The starting design was a 125-residue nanobody directed against the 16S rRNA (guanine(966)-N(2))-methyltransferase RsmD from an unclassified betaproteobacterium. All structures and binding outcomes described here came from computation, not from measurement. Residues are numbered sequentially along each chain, not by an antibody scheme.

Target sequence: MVRIIAGRWKRKQLIVLDKKNLRPTPSKIRETLFNWLTLRLDLSSALVLDLFCGSGALGIEAASRGAKQVNFIDSDQKVVDQLNYFIEGLGNPKNIKTYCKEAIEWLKLNQNAKFDLVFLDPPFESSLITETLPILYNQVNYNGYIYVEYDKEMNSLFDSIGFEVVRVGKSGAVRYCLITKK

Starting nanobody: QVQLQESGGGLVQAGGSLRLSCAASGRAILKLVIGWFRQAPGKEREFVAAIIPVLGDTKYVDSVKGRFTISRDNSKNTVYLEMNSLKPEDTAVYYCGARNLTFDLIERPSEAAYWGQGTQVTVSS

The nanobody set all three of its CDR loops against a helical, largely nonpolar surface. In CDR1, Leu30 rested on the target's Pro134, while Lys31 lay against Tyr137 and Ile161 and hydrogen-bonded to the Ile161 backbone. In CDR2, Val54 met the target's Glu131 and Pro134, and Leu55 met Ile104. In CDR3, Leu101 covered the target's Pro134 and Ile135 and made a backbone hydrogen bond to Asn138, while Phe103 sat among Leu107, Lys108, Gln111 and Ile135. This design served as the first parent sequence.

V54W/F103D was predicted to impair binding severely. The complex could no longer be modelled with confidence. Tryptophan may have been too bulky beside the target's Glu131 and Pro134, and aspartate put a charge where a phenyl ring had met mostly nonpolar atoms. Either could have been responsible.

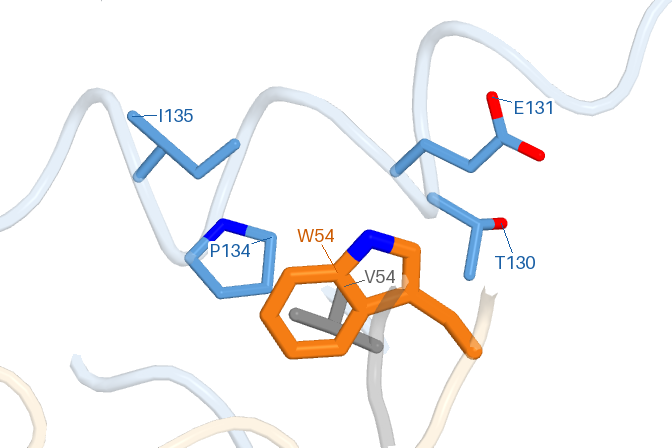
V54W laid onto the parent's pose near target Glu131 and Pro134, with the old side chain gray, the new one orange and target residues blue. In every panel, a dashed line is a polar contact in that particular model; the text goes by what most predictions agree on, which may be fewer bonds.

P53A/L101I was predicted to be tolerated, with no clear gain. Binder position 53 had no stable contact as proline or alanine. Ile101 lost the leucine's packing on the target's Pro134 and Ile135 but retained the hydrogen bond to Asn138, which needs only the binder's main chain. The parent sequence was kept.

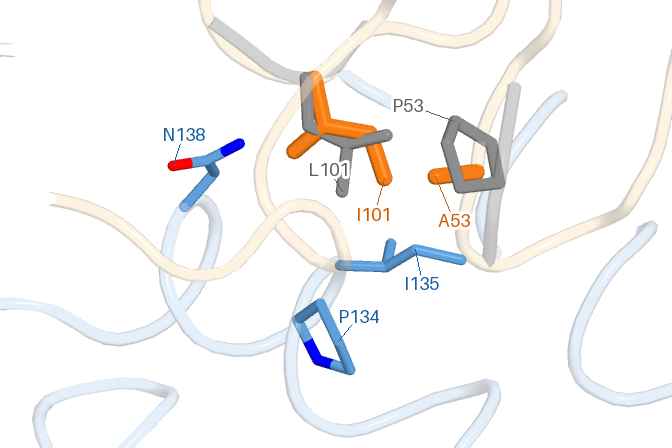
L101I and P53A, shown with target Pro134, Ile135 and Asn138.

With K31T, predicted affinity rose sharply. Threonine still touched the target's Ile161 but gave up the lysine's hydrogen bond and its contact with Tyr137, and the binder's Leu55 loosened from Ile104. These losses do not explain the gain, though a short, neutral side chain may be easier to accommodate beside Ile161 than a long, charged one. This design became the parent sequence.

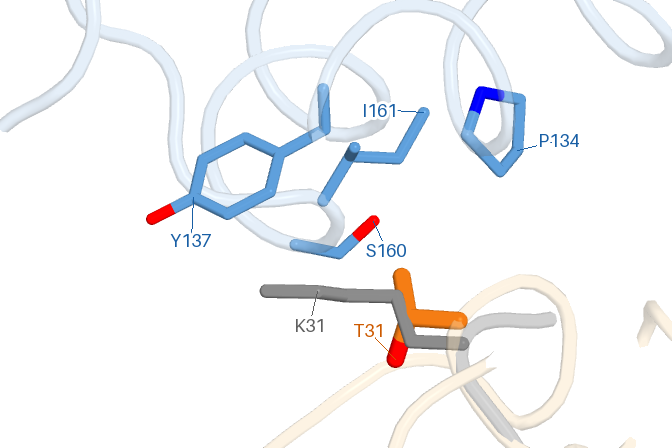
K31T beside target Tyr137 and Ile161.

L55E gave a much poorer predicted binder. Leucine had only grazed the target's Ile104 and Ile135, yet with glutamate no reliable binding mode emerged. A carboxylate would probably shed water there without finding a polar partner, so even a light contact can constrain the chemistry.

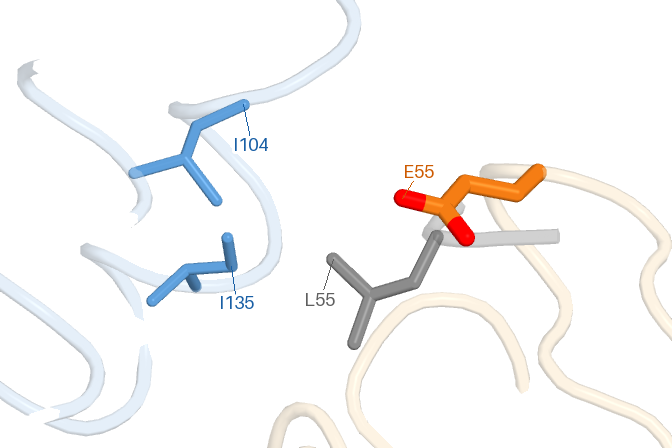
L55E facing target Ile104 and Ile135.

V54A/L55I was predicted to improve binding. Ala54 stayed on the target's Pro134 while releasing Glu131, Ile55 packed against Ile104 where leucine had been loose, and the binder's Leu30 picked up Thr130. The smaller residue and its branched neighbor may have let CDR2 seat more closely, although their contributions could not be separated. Both were carried forward.

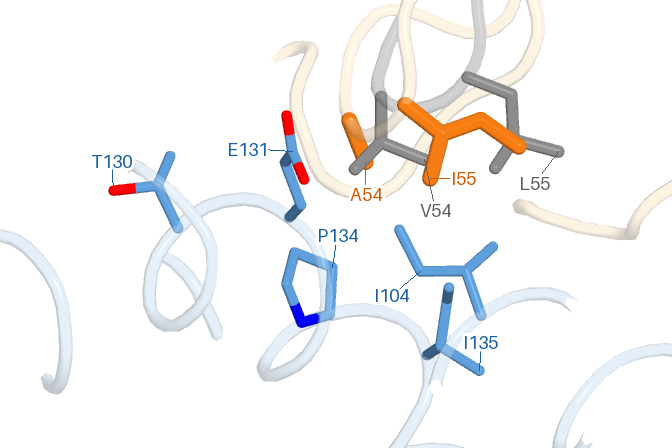
V54A and L55I with target Ile104, Glu131 and Pro134.

A54L/F103Y was predicted to be highly damaging. The model found no dependable placement for the nanobody. Leucine added bulk over the target's Pro134, and tyrosine brought a hydroxyl to the site formed by Leu107, Lys108, Gln111 and Ile135; both were plausible liabilities.

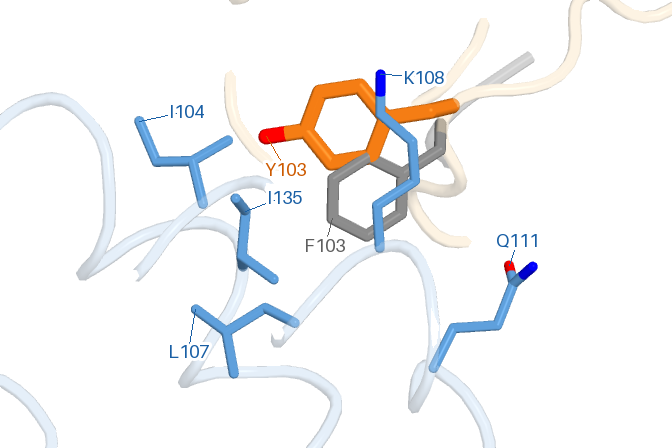
F103Y among target Leu107, Lys108, Gln111 and Ile135.

Predicted affinity fell steeply with L30F/A54P/F103H. No convincing complex remained, and three contact residues had changed at once. Phenylalanine needed more room by the target's Thr130 and Pro134, proline constrained the CDR2 backbone, and histidine offered Leu107 and Ile135 a smaller, more polar ring.

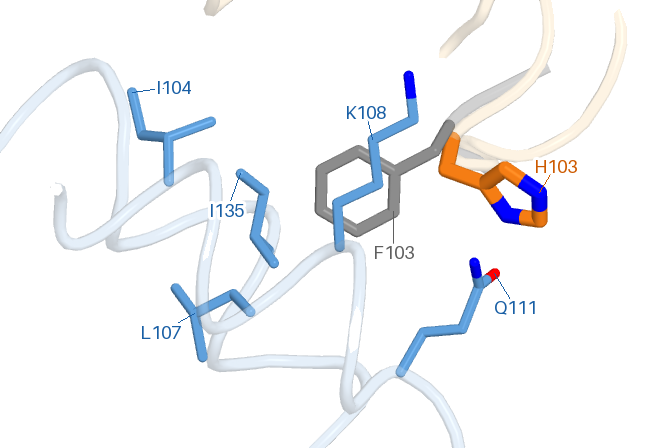
F103H superimposed on the parent's pose near target Leu107, Lys108, Gln111 and Ile135.

F103W made a poorer predicted binder. Tryptophan kept every target partner of the phenylalanine and reached Ile104 as well, so wider contact brought no benefit. The site seemed able to admit the larger indole while fitting a plain phenyl ring better.

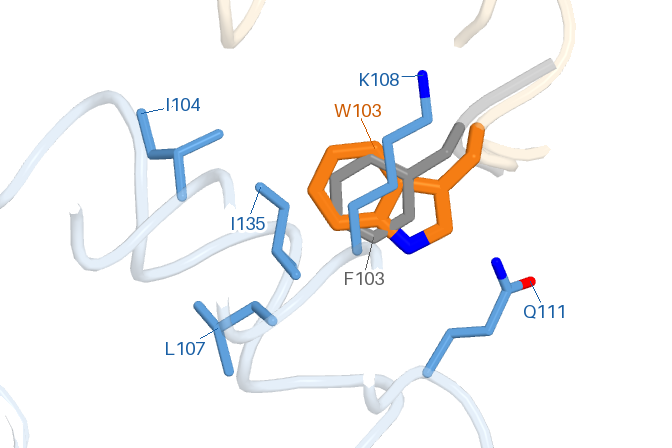
F103W with target Ile104, Leu107, Lys108, Gln111 and Ile135.

For I55P/F103Y, the prediction was a large loss of affinity. The binding mode became uncertain. Proline removed the branched side chain that had met the target's Ile104 and could have reshaped the loop. Tyrosine at binder position 103 had now featured in two heavy losses, which made it suspect, but neither design isolated it.

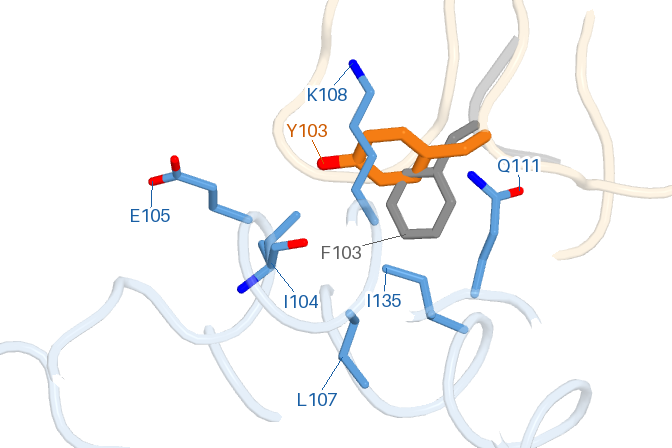
F103Y overlaid on the parent's pose by target Leu107, Lys108, Gln111 and Ile135.

L101F/F103L was predicted to impair binding greatly. Phe101 reproduced the contacts of Leu101, but Leu103 no longer reached the target's Leu107. In CDR1, Leu30 left the target's Pro134, and Ala28 lost a contact it had in the parent with Ser160. A new salt bridge from the binder's Asp57 to the target's Lys108 did not compensate. Moving the ring along CDR3 may have shifted the whole nanobody.

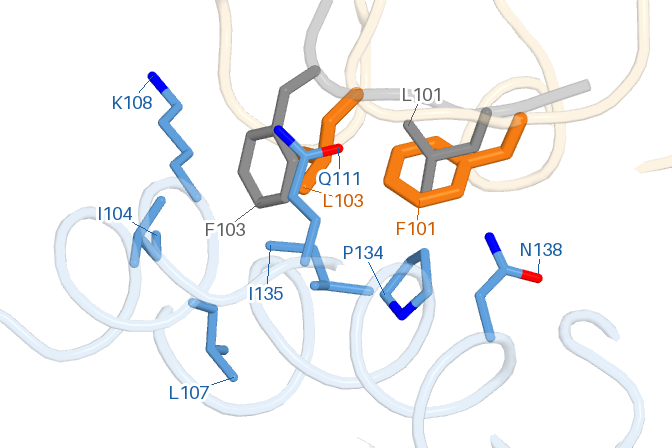
L101F and F103L against target Leu107, Pro134, Ile135 and Asn138.

A28I/D57T/R108K was predicted to be advantageous. Ile28 lay on the target's Ser160, as alanine had, but with more nonpolar surface to offer. Binder positions 57 and 108 made no lasting contact before or after, and Leu30 slipped off the target's Pro134. The contacts left the source of the gain unclear. All three substitutions entered the parent sequence.

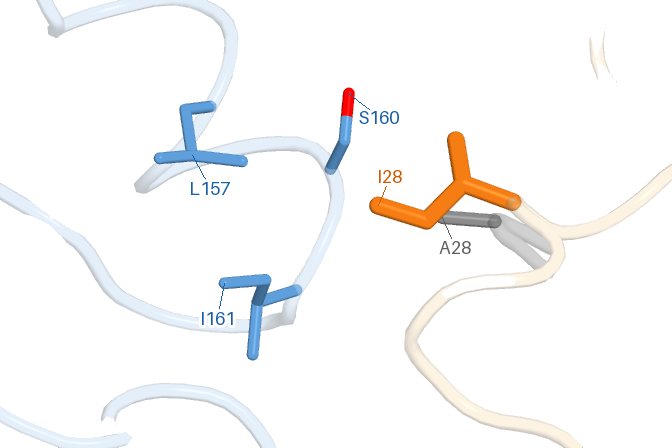
A28I near target Leu157, Ser160 and Ile161.

T31P/F103L yielded a far poorer predicted binder. It could not be positioned reliably on the target. Proline may have distorted CDR1 beside the target's Ile161, while leucine again removed the aromatic ring from the site by Leu107.

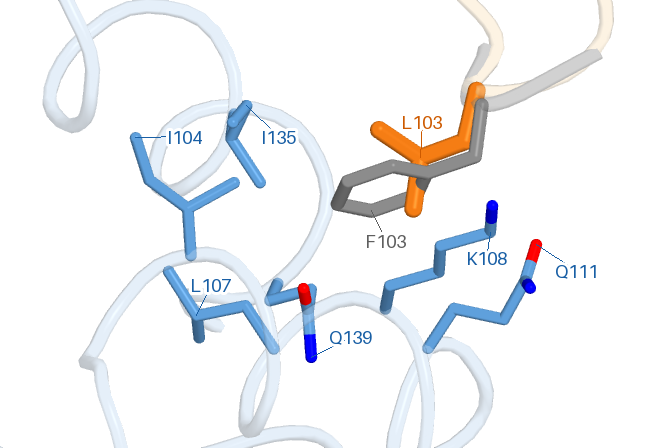
F103L placed on the parent's pose among target Leu107, Lys108, Gln111 and Ile135.

With T31L, predicted affinity fell. Leucine touched the target's Pro134 as well as Ile161, and the binder's Ile28 also reached Ile161, but the backbone hydrogen bond from Leu101 to the target's Asn138 disappeared. Since threonine had outperformed both lysine and leucine, position 31 appeared to reward compactness more than added contact.

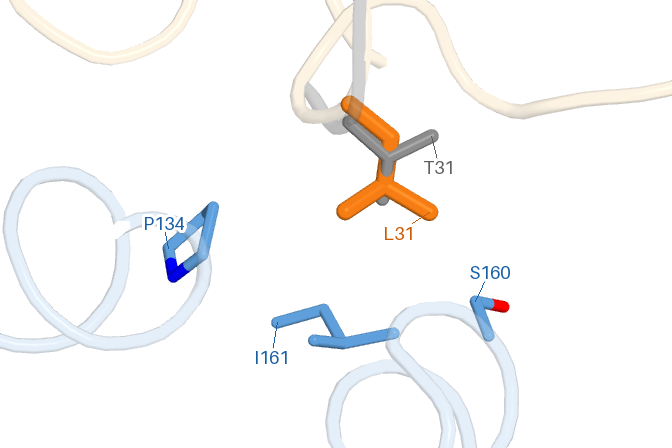
T31L beside target Pro134, Ser160 and Ile161.

I28F/L30Q/F103N was predicted to be severely damaging. No well-defined complex was obtained. The design placed a bulky ring by the target's Ser160 and replaced two hydrophobic residues with amides, one at Thr130 and one in the Leu107 site. Lost nonpolar packing was a likely, though unproven, cause.

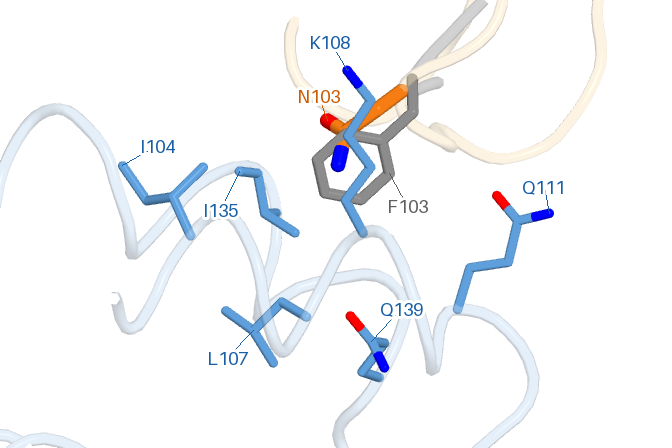
F103N with target Leu107, Lys108, Gln111 and Ile135.

Under A54Y/I55F, predicted affinity dropped markedly. The nanobody again lacked a trustworthy placement. In the parent, Ala54 had rested on the target's Pro134 and Ile55 on Ile104 and Glu131, and two adjacent aromatic rings probably overfilled that space.

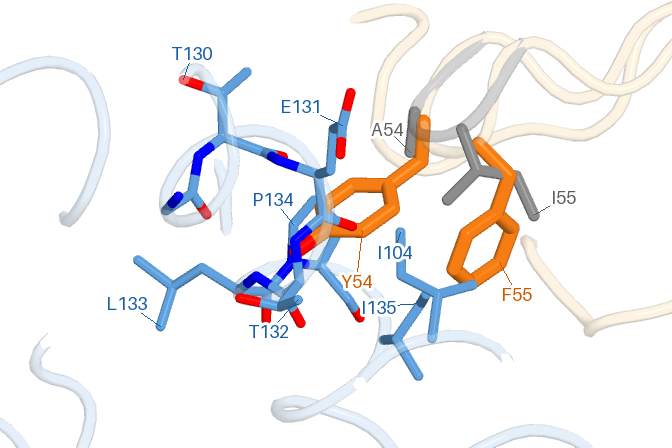
A54Y and I55F laid onto the parent's pose near target Ile104, Glu131 and Pro134.

The best design overall combined A28I/K31T/V54A/L55I/D57T/R108K. It was a much better predicted binder than the starting nanobody, and its interface was modelled with confidence.

Final nanobody: QVQLQESGGGLVQAGGSLRLSCAASGRIILTLVIGWFRQAPGKEREFVAAIIPAIGTTKYVDSVKGRFTISRDNSKNTVYLEMNSLKPEDTAVYYCGARNLTFDLIEKPSEAAYWGQGTQVTVSS

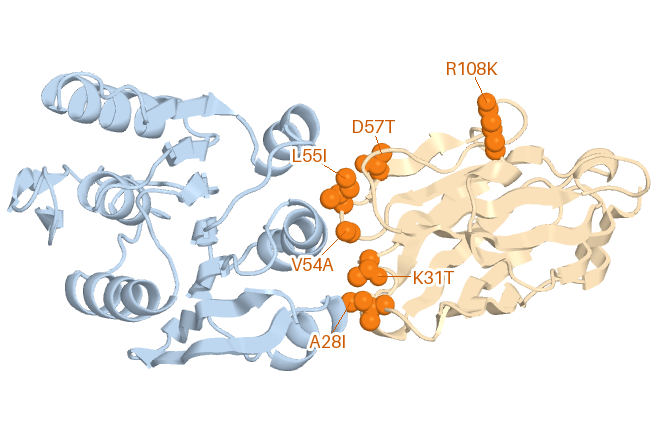
The whole final complex, with the target pale blue, the binder pale orange and the side chains that differ from the start as orange spheres.

For this target, the predictions favored a compact, mostly nonpolar binding surface around one phenyl ring. That ring was the binder's Phe103, set among the target's Leu107, Lys108, Gln111 and Ile135. Every design that replaced it fared worse, although only tryptophan was tested alone. Beside it, binder position 101 accepted leucine or isoleucine, with its backbone hydrogen-bonded to the target's Asn138.

In CDR1, the predictions preferred a small residue, Thr31, against the target's Ile161, and the best design had aliphatic Ile28 and Leu30 on Ser160 and Thr130. In CDR2, they favored small Ala54 over the target's Pro134 paired with hydrophobic Ile55 against Ile104. They argued against a negative charge at binder position 55 and longer side chains at 31. Less certainly, since these came only in combinations, they also disfavored bulky residues in CDR2, prolines at contact positions and polar replacements for Phe103.